# Nanobody mutations against a Cohaesibacter 4-oxalocrotonate tautomerase

The target is a 4-oxalocrotonate tautomerase from Cohaesibacter, possibly just one domain of the protein. The binder is a 125-residue nanobody.

Target sequence: MPHMTLKIAQTCSDEKKKAFVDQMTRTMKELFDVPEEQLSIDFLEFTPSDWVDRVYYYDVQPRAGALLKEPGYEIVSA

Starting nanobody: DVQLVESGGGLVQPGGSLRLSCAASGRISDSKAAGWFRQAPGKAREFVVAIIKDYILRDAVSLEGRFTISRDNAKNTVYLQINSLRPEDTAVYYCASSTKDELFGLRSEDFYDYWGQGTLVTVSS

Predicted complex (target, then binder):
Amino acid sequence: MPHMTLKIAQTCSDEKKKAFVDQMTRTMKELFDVPEEQLSIDFLEFTPSDWVDRVYYYDVQPRAGALLKEPGYEIVSA
Amino acid sequence: DVQLVESGGGLVQPGGSLRLSCAASGRISDSKAAGWFRQAPGKAREFVVAIIKDYILRDAVSLEGRFTISRDNAKNTVYLQINSLRPEDTAVYYCASSTKDELFGLRSEDFYDYWGQGTLVTVSS
Repeated sequence: MPHMTLKIAQTCSDEKKKAFVDQMTRTMKELFDVPEEQLSIDFLEFTPSDWVDRVYYYDVQPRAGALLKEPGYEIVSA
Repeated sequence: DVQLVESGGGLVQPGGSLRLSCAASGRISDSKAAGWFRQAPGKAREFVVAIIKDYILRDAVSLEGRFTISRDNAKNTVYLQINSLRPEDTAVYYCASSTKDELFGLRSEDFYDYWGQGTLVTVSS
């Protein structure tokens, strides 16, 4: 029973969210044999400061070097 | 409308330092983000560093700390401090600003609404 959460530092249109969900649902079925009814997907939008404070410093920076895809950027306090 | 003017470029020795200034005219309160880009002779313009709110975004490859952005809202001015200058840093340096309050695209030229004309930094070899 997979659950997928995207945490993103922008506001996205309903059309882009729907396109993302459709594409991820297909990918999960094709790569992992996950039936559509077993998958849940969430899309959490953050302001820039909330994303840095609640996502970057918790999910990204502490796992630097261990992520499957590393960011090409670094965020520091001004 | 915002007009940006860079200054502080010039000829410097390797190992030296420079501080570039980017003075804004007009309503700086509408600007949410500022960034610095550079273009070496014969190369594409590249991202150097940006500031939005209380955060600085920088290239992970250039983590040497040689490039520091700061902002003085009272003077409507953004700065780029460049330390330990190398011949490879020779380029035209551009400041840019944006009214967008988002992290997505800060490294992209398309994110920025206003651009200065550039200031040349030459590091002797």

Numbering runs sequentially along each chain, with no antibody scheme. The site on the target comprises I8 to Q10, a helical patch between P48 and Y57, and the C-terminal stretch from P71 to A78, mostly strand.

All structures and binding outcomes here are computed, not measured. Each variant is made from the current lead and compared with it. The first lead is the starting nanobody, which has no reliably modelled placement on the target.

## K53D and F104P

Together, K53D in CDR2 and F104P in CDR3 improve predicted binding. A defined complex appears, with binder P104 resting against target I8, A9 and Q10, and binder D53 grazing target P48 and S49. Proline may stiffen the loop in a useful shape, and aspartate shortens the side chain and reverses its charge, but their contributions cannot be separated here. Both carry forward.

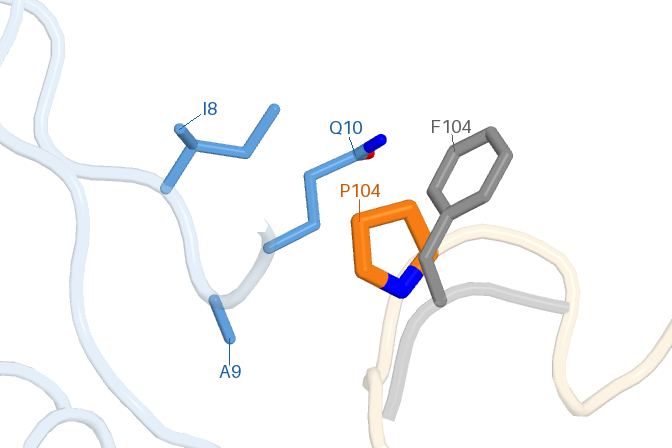
F104P beside target I8, A9 and Q10, with the old side chain gray, the new one orange and target residues blue. In every panel, a dashed line is a polar contact in that particular model; the text follows the consensus of the predictions, so the two can differ.

## D53S and P104Y

In the D53S and P104Y variant, predicted recognition is poorer than in the current lead. No dependable pose remains. Serine removes the charge near target P48 and S49, while tyrosine returns a bulky aromatic ring to the spot facing I8 to Q10. Either could be responsible, and neither is kept.

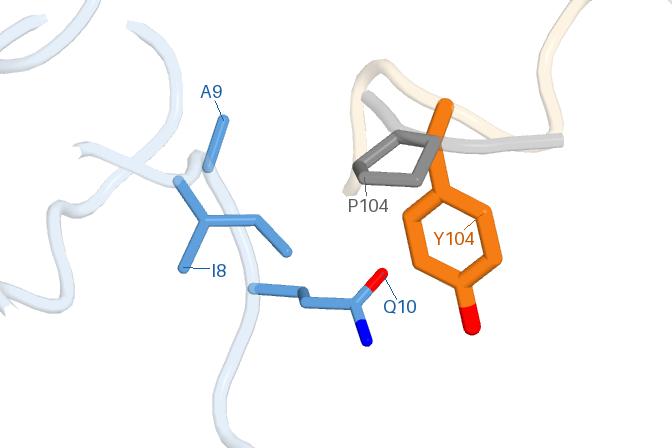
P104Y beside target I8, A9 and Q10.

## P104K

P104K alone hurts predicted binding. The model no longer places the nanobody with confidence. A long, charged lysine is probably a poor substitute for the compact ring against target I8, A9 and Q10, and it also frees the backbone. Proline stays.

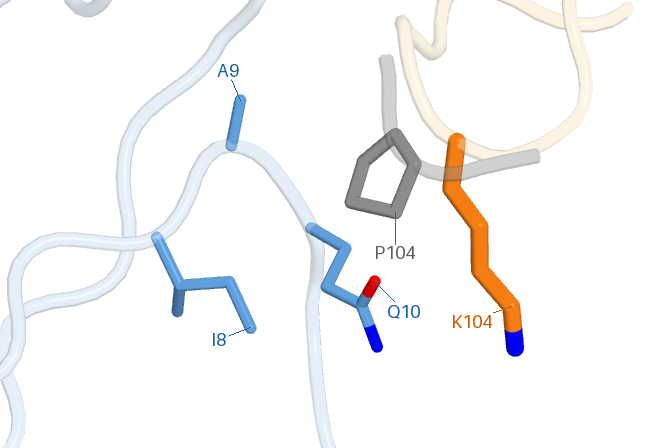
P104K beside target I8, A9 and Q10.

## D53I

The D53I variant is predicted to bind far worse. Binder D53 only brushes target P48 and S49, yet isoleucine leaves no credible complex. Such light contact does not explain so large a loss, though a branched hydrophobe may suit this turn of CDR2 poorly. Aspartate is retained.

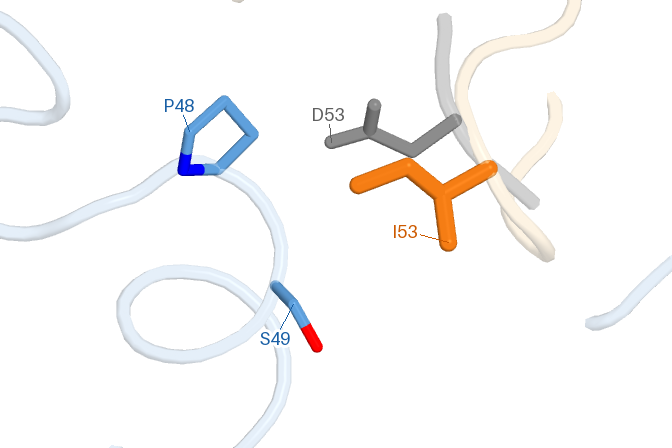
D53I beside target P48 and S49.

## L57Q

L57Q in CDR2 is a predicted regression from the current lead. Binder L57 lies against target Y73, whereas the glutamine variant finds no settled pose. A polar amide plausibly covers that aromatic surface less well than leucine does. The mutation is dropped.

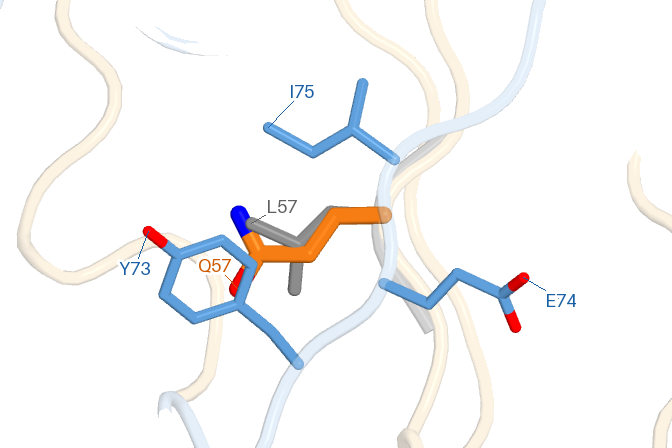
L57Q beside target Y73, E74 and I75.

## D54F and E102F

With D54F and E102F, predicted recognition is far poorer. In the lead, binder D54 forms a backbone hydrogen bond with target A78, and binder E102 both touches and hydrogen-bonds to target Q10. Two phenylalanines replace two charges with bulky rings, and the pose becomes uncertain. The blame cannot be divided, and both are discarded.

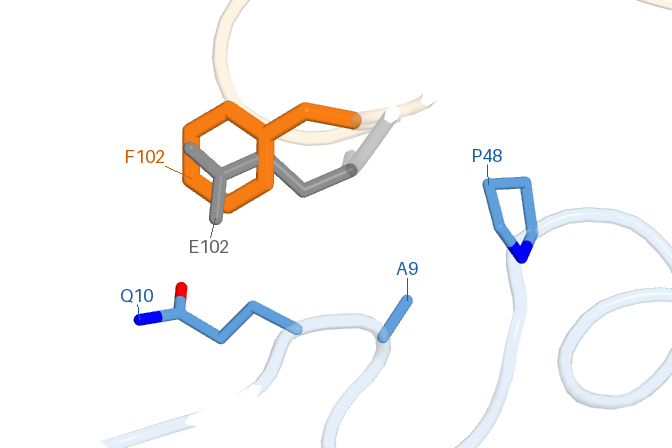
E102F beside target A9, Q10 and P48.

## L57I

L57I helps predicted binding. The side chain switches partners from target Y73 to I75, and binder R107 in CDR3 now lies against Y73. Isoleucine is hydrophobic and favors strand conformations, which may let it sit well along the target's strand while leaving Y73 available to CDR3. This variant becomes the current lead.

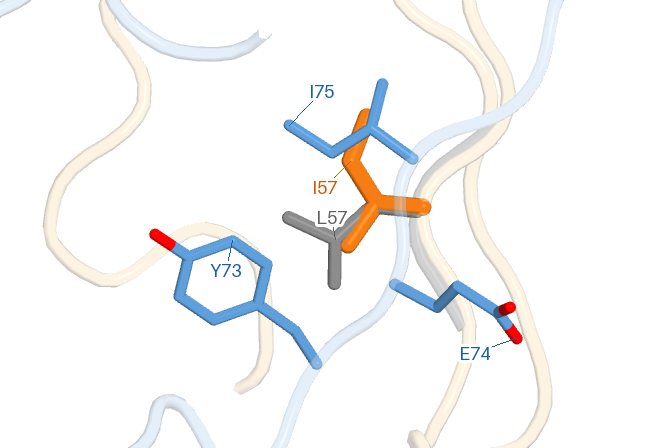
L57I beside target Y73, E74 and I75.

## R107Y

The R107Y variant is expected to bind worse. Tyrosine contacts target Y73 just as arginine does, so the contacts do not account for the decline. Arginine's flexibility, or its positive charge near an aromatic ring, may matter. R107 stays.

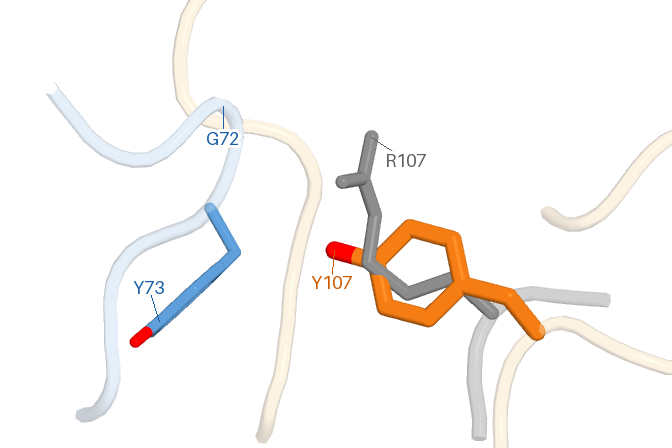
R107Y beside target G72 and Y73.

## Y55N and I57T

Y55N with I57T is a large predicted step backward. In the lead, binder Y55 nestles against target S49, V52 and I75 and hydrogen-bonds to the target's own D53, while binder I57 also covers I75. The variant has no trustworthy pose. Both replacements are smaller and more polar, so they probably strip hydrophobic cover from this patch, although neither is tested alone. The lead is unchanged.

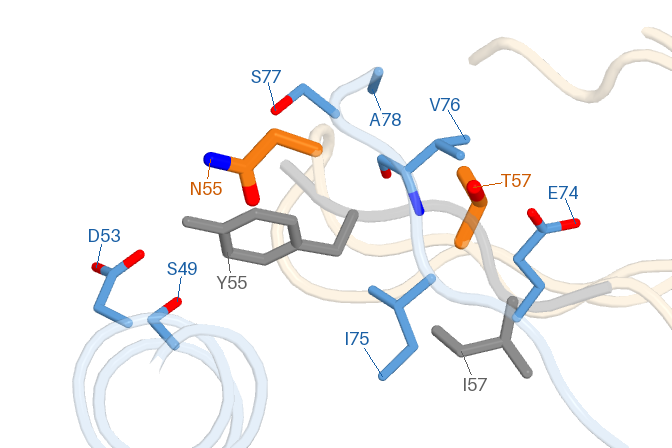
Y55N and I57T laid onto the earlier design's pose, near target S49, D53 and E74 to A78.

## I56R

In the I56R variant, modelled recognition is poorer than in the current lead. Arginine keeps the backbone hydrogen bond with target V76 and the contact with A78, and adds a hydrogen bond to the backbone of S77. However, both it and binder R58 stop packing against V76. The new polar bond apparently fails to repay that loss, so isoleucine remains.

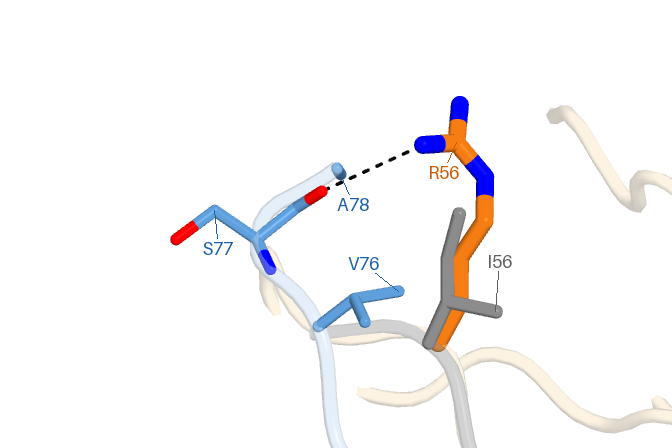
I56R beside target V76, S77 and A78.

## R58Y and E102N

R58Y combined with E102N badly hurts predicted binding. In the lead, binder R58 makes a backbone hydrogen bond and a salt bridge with target E74 and lies across E74 and V76, while binder E102 touches target Q10. The variant cannot be placed reliably. Tyrosine cannot form the salt bridge, which makes it a suspect, but E102N may contribute too. Neither carries forward.

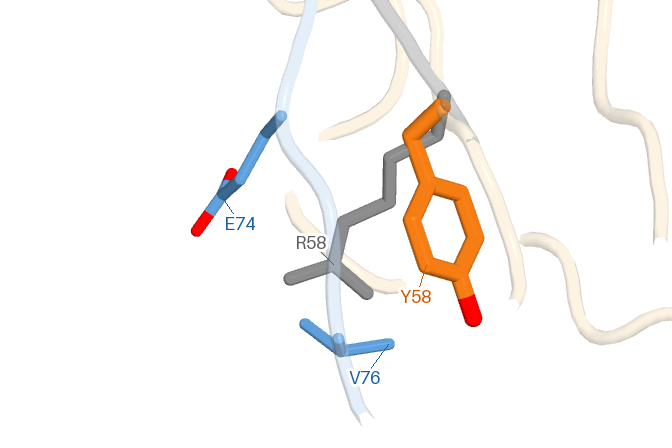
R58Y beside target E74 and V76.

## L106I

The L106I variant is predicted to bind better. Neither residue at this CDR3 position makes lasting contact with the target, so the contacts offer no explanation. An indirect effect on loop shape is possible. L106I joins the current lead.

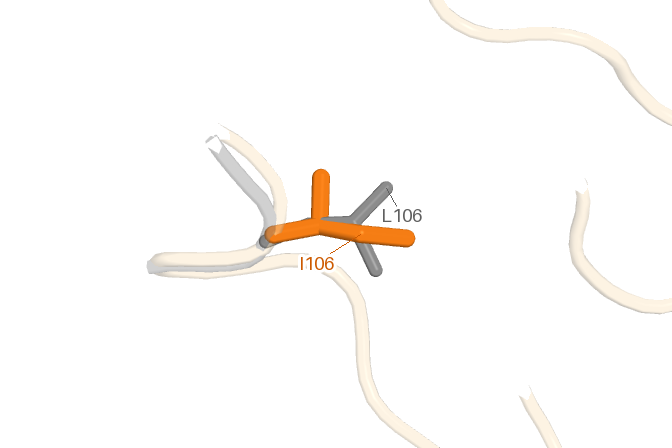
L106I, with no target residue close enough to draw.

## S31I

S31I in CDR1 leaves predicted binding about where it was. Neither serine nor isoleucine consistently reaches the target, so the added hydrophobic surface seems to have no partner. It is not adopted.

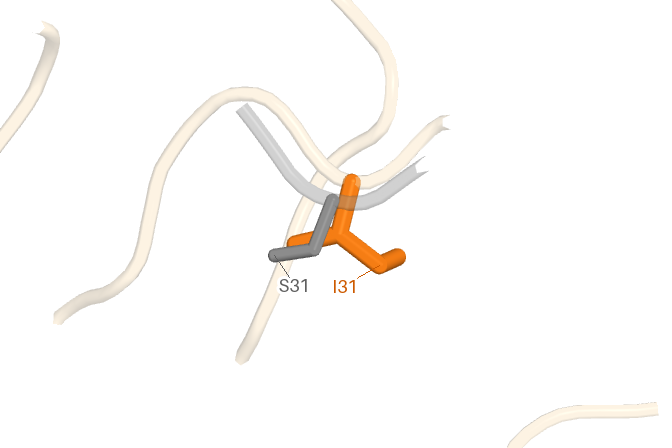
S31I, with no target residue close enough to draw.

## D54N

With D54N, predicted recognition roughly equals that of the current lead. The hydrogen bond with target A78 runs between backbones and survives the swap. Asparagine closely matches aspartate in size, so the result suggests that the charge is dispensable here. The lead keeps D54.

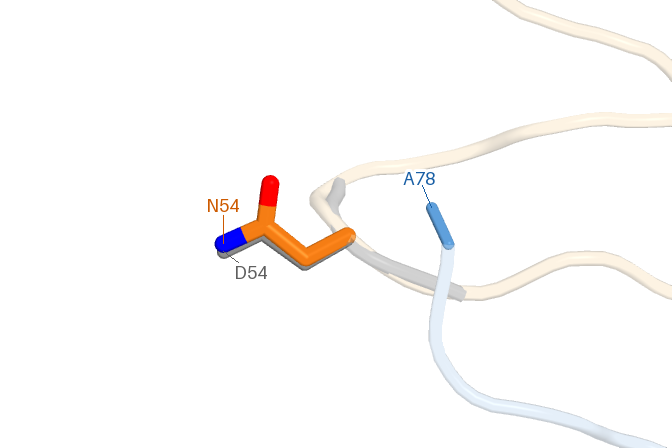
D54N beside target A78.

## I57R

I57R severely hurts predicted binding. Binder I57 sits against target I75, and with arginine no convincing complex forms. As with glutamine earlier, a long polar side chain appears ill suited to the surface around target Y73 and I75. Isoleucine stays.

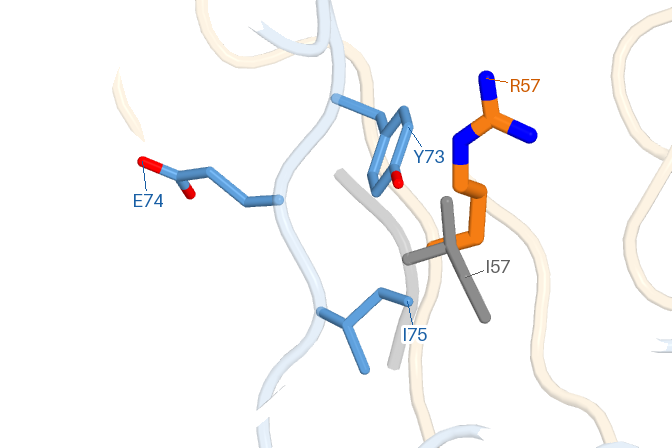
I57R beside target Y73, E74 and I75.

## P104L

The P104L variant is expected to bind far worse. Leucine touches only target Q10, giving up I8 and A9. CDR2 is affected too: binder D53 loses a hydrogen bond that it makes in the current lead to the backbone of target S49, and binder Y55 loses contact with target Y57 and S77. Hydrophobicity alone seems insufficient, and proline's shape or backbone constraint is the likelier asset. P104 is retained.

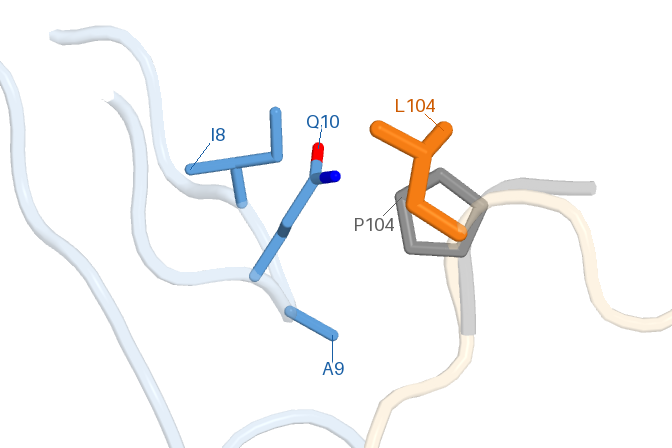
P104L beside target I8, A9 and Q10.

## D101Y and S108T

D101Y with S108T brings no real change in predicted binding. Binder Y101 keeps the contact with target P48 and extends to T47, while position 108 has no regular target partner either way. Meanwhile, the bond from binder D53 to target S49 and the contact of binder Y55 with target S77 disappear. Gains and losses may cancel, or all may be minor. Neither mutation is kept.

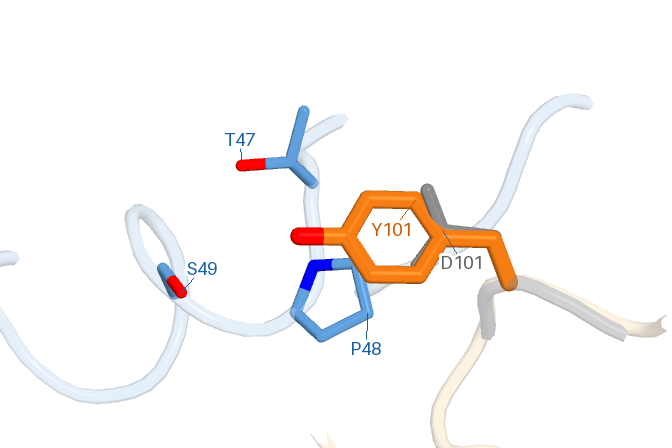
D101Y beside target T47, P48 and S49.

## The resulting design

The best design carries K53D, L57I, F104P and L106I. It is predicted to bind far better than the starting nanobody, although its modelled interface is only moderately certain.

Final sequence: DVQLVESGGGLVQPGGSLRLSCAASGRISDSKAAGWFRQAPGKAREFVVAIIDDYIIRDAVSLEGRFTISRDNAKNTVYLQINSLRPEDTAVYYCASSTKDELPGIRSEDFYDYWGQGTLVTVSS

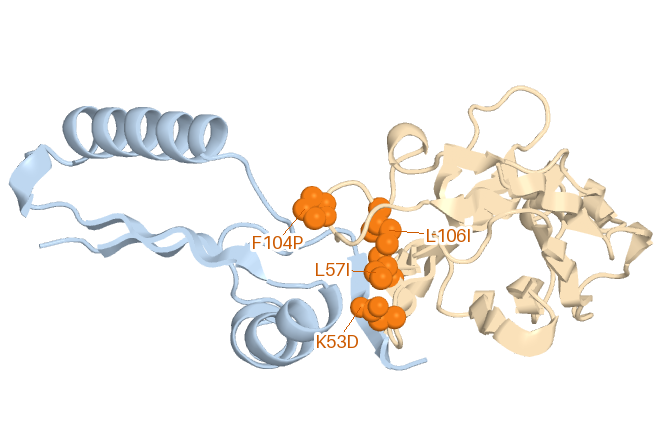
The whole final complex, with the target pale blue, the binder pale orange and side chains that differ from the start as orange spheres.

## What the target wants

The predictions favor a binder that pairs with the target's C-terminal strand. Binder D54, I56, R58 and framework A60 make backbone hydrogen bonds with target A78, V76, E74 and G72, respectively. Along this stretch, the preferred side chains are isoleucine at 56 over target V76 and isoleucine at 57 against I75. Binder Y55, bridging the strand and the helical patch, and R58, pairing with target E74, also look worth keeping, though each is changed only alongside another mutation. At binder 53, aspartate does best of the residues tried and hydrogen-bonds to the backbone of target S49.

In CDR3, the predictions favor proline at 104 against target I8 to Q10, arginine at 107 against Y73 and, for unclear reasons, isoleucine at 106. Binder L103, never varied, bonds to the backbone of target A9 and contacts P48 and W51, while E102 rests on Q10.

The changes to avoid, by these predictions, are polar or charged residues at binder 57, arginine at 56, isoleucine at 53, tyrosine at 107, and any of the tested replacements for P104. Both pairs that replace E102 also fare badly. S31I, D54N and the D101Y and S108T pair appear tolerated, with no predicted gain.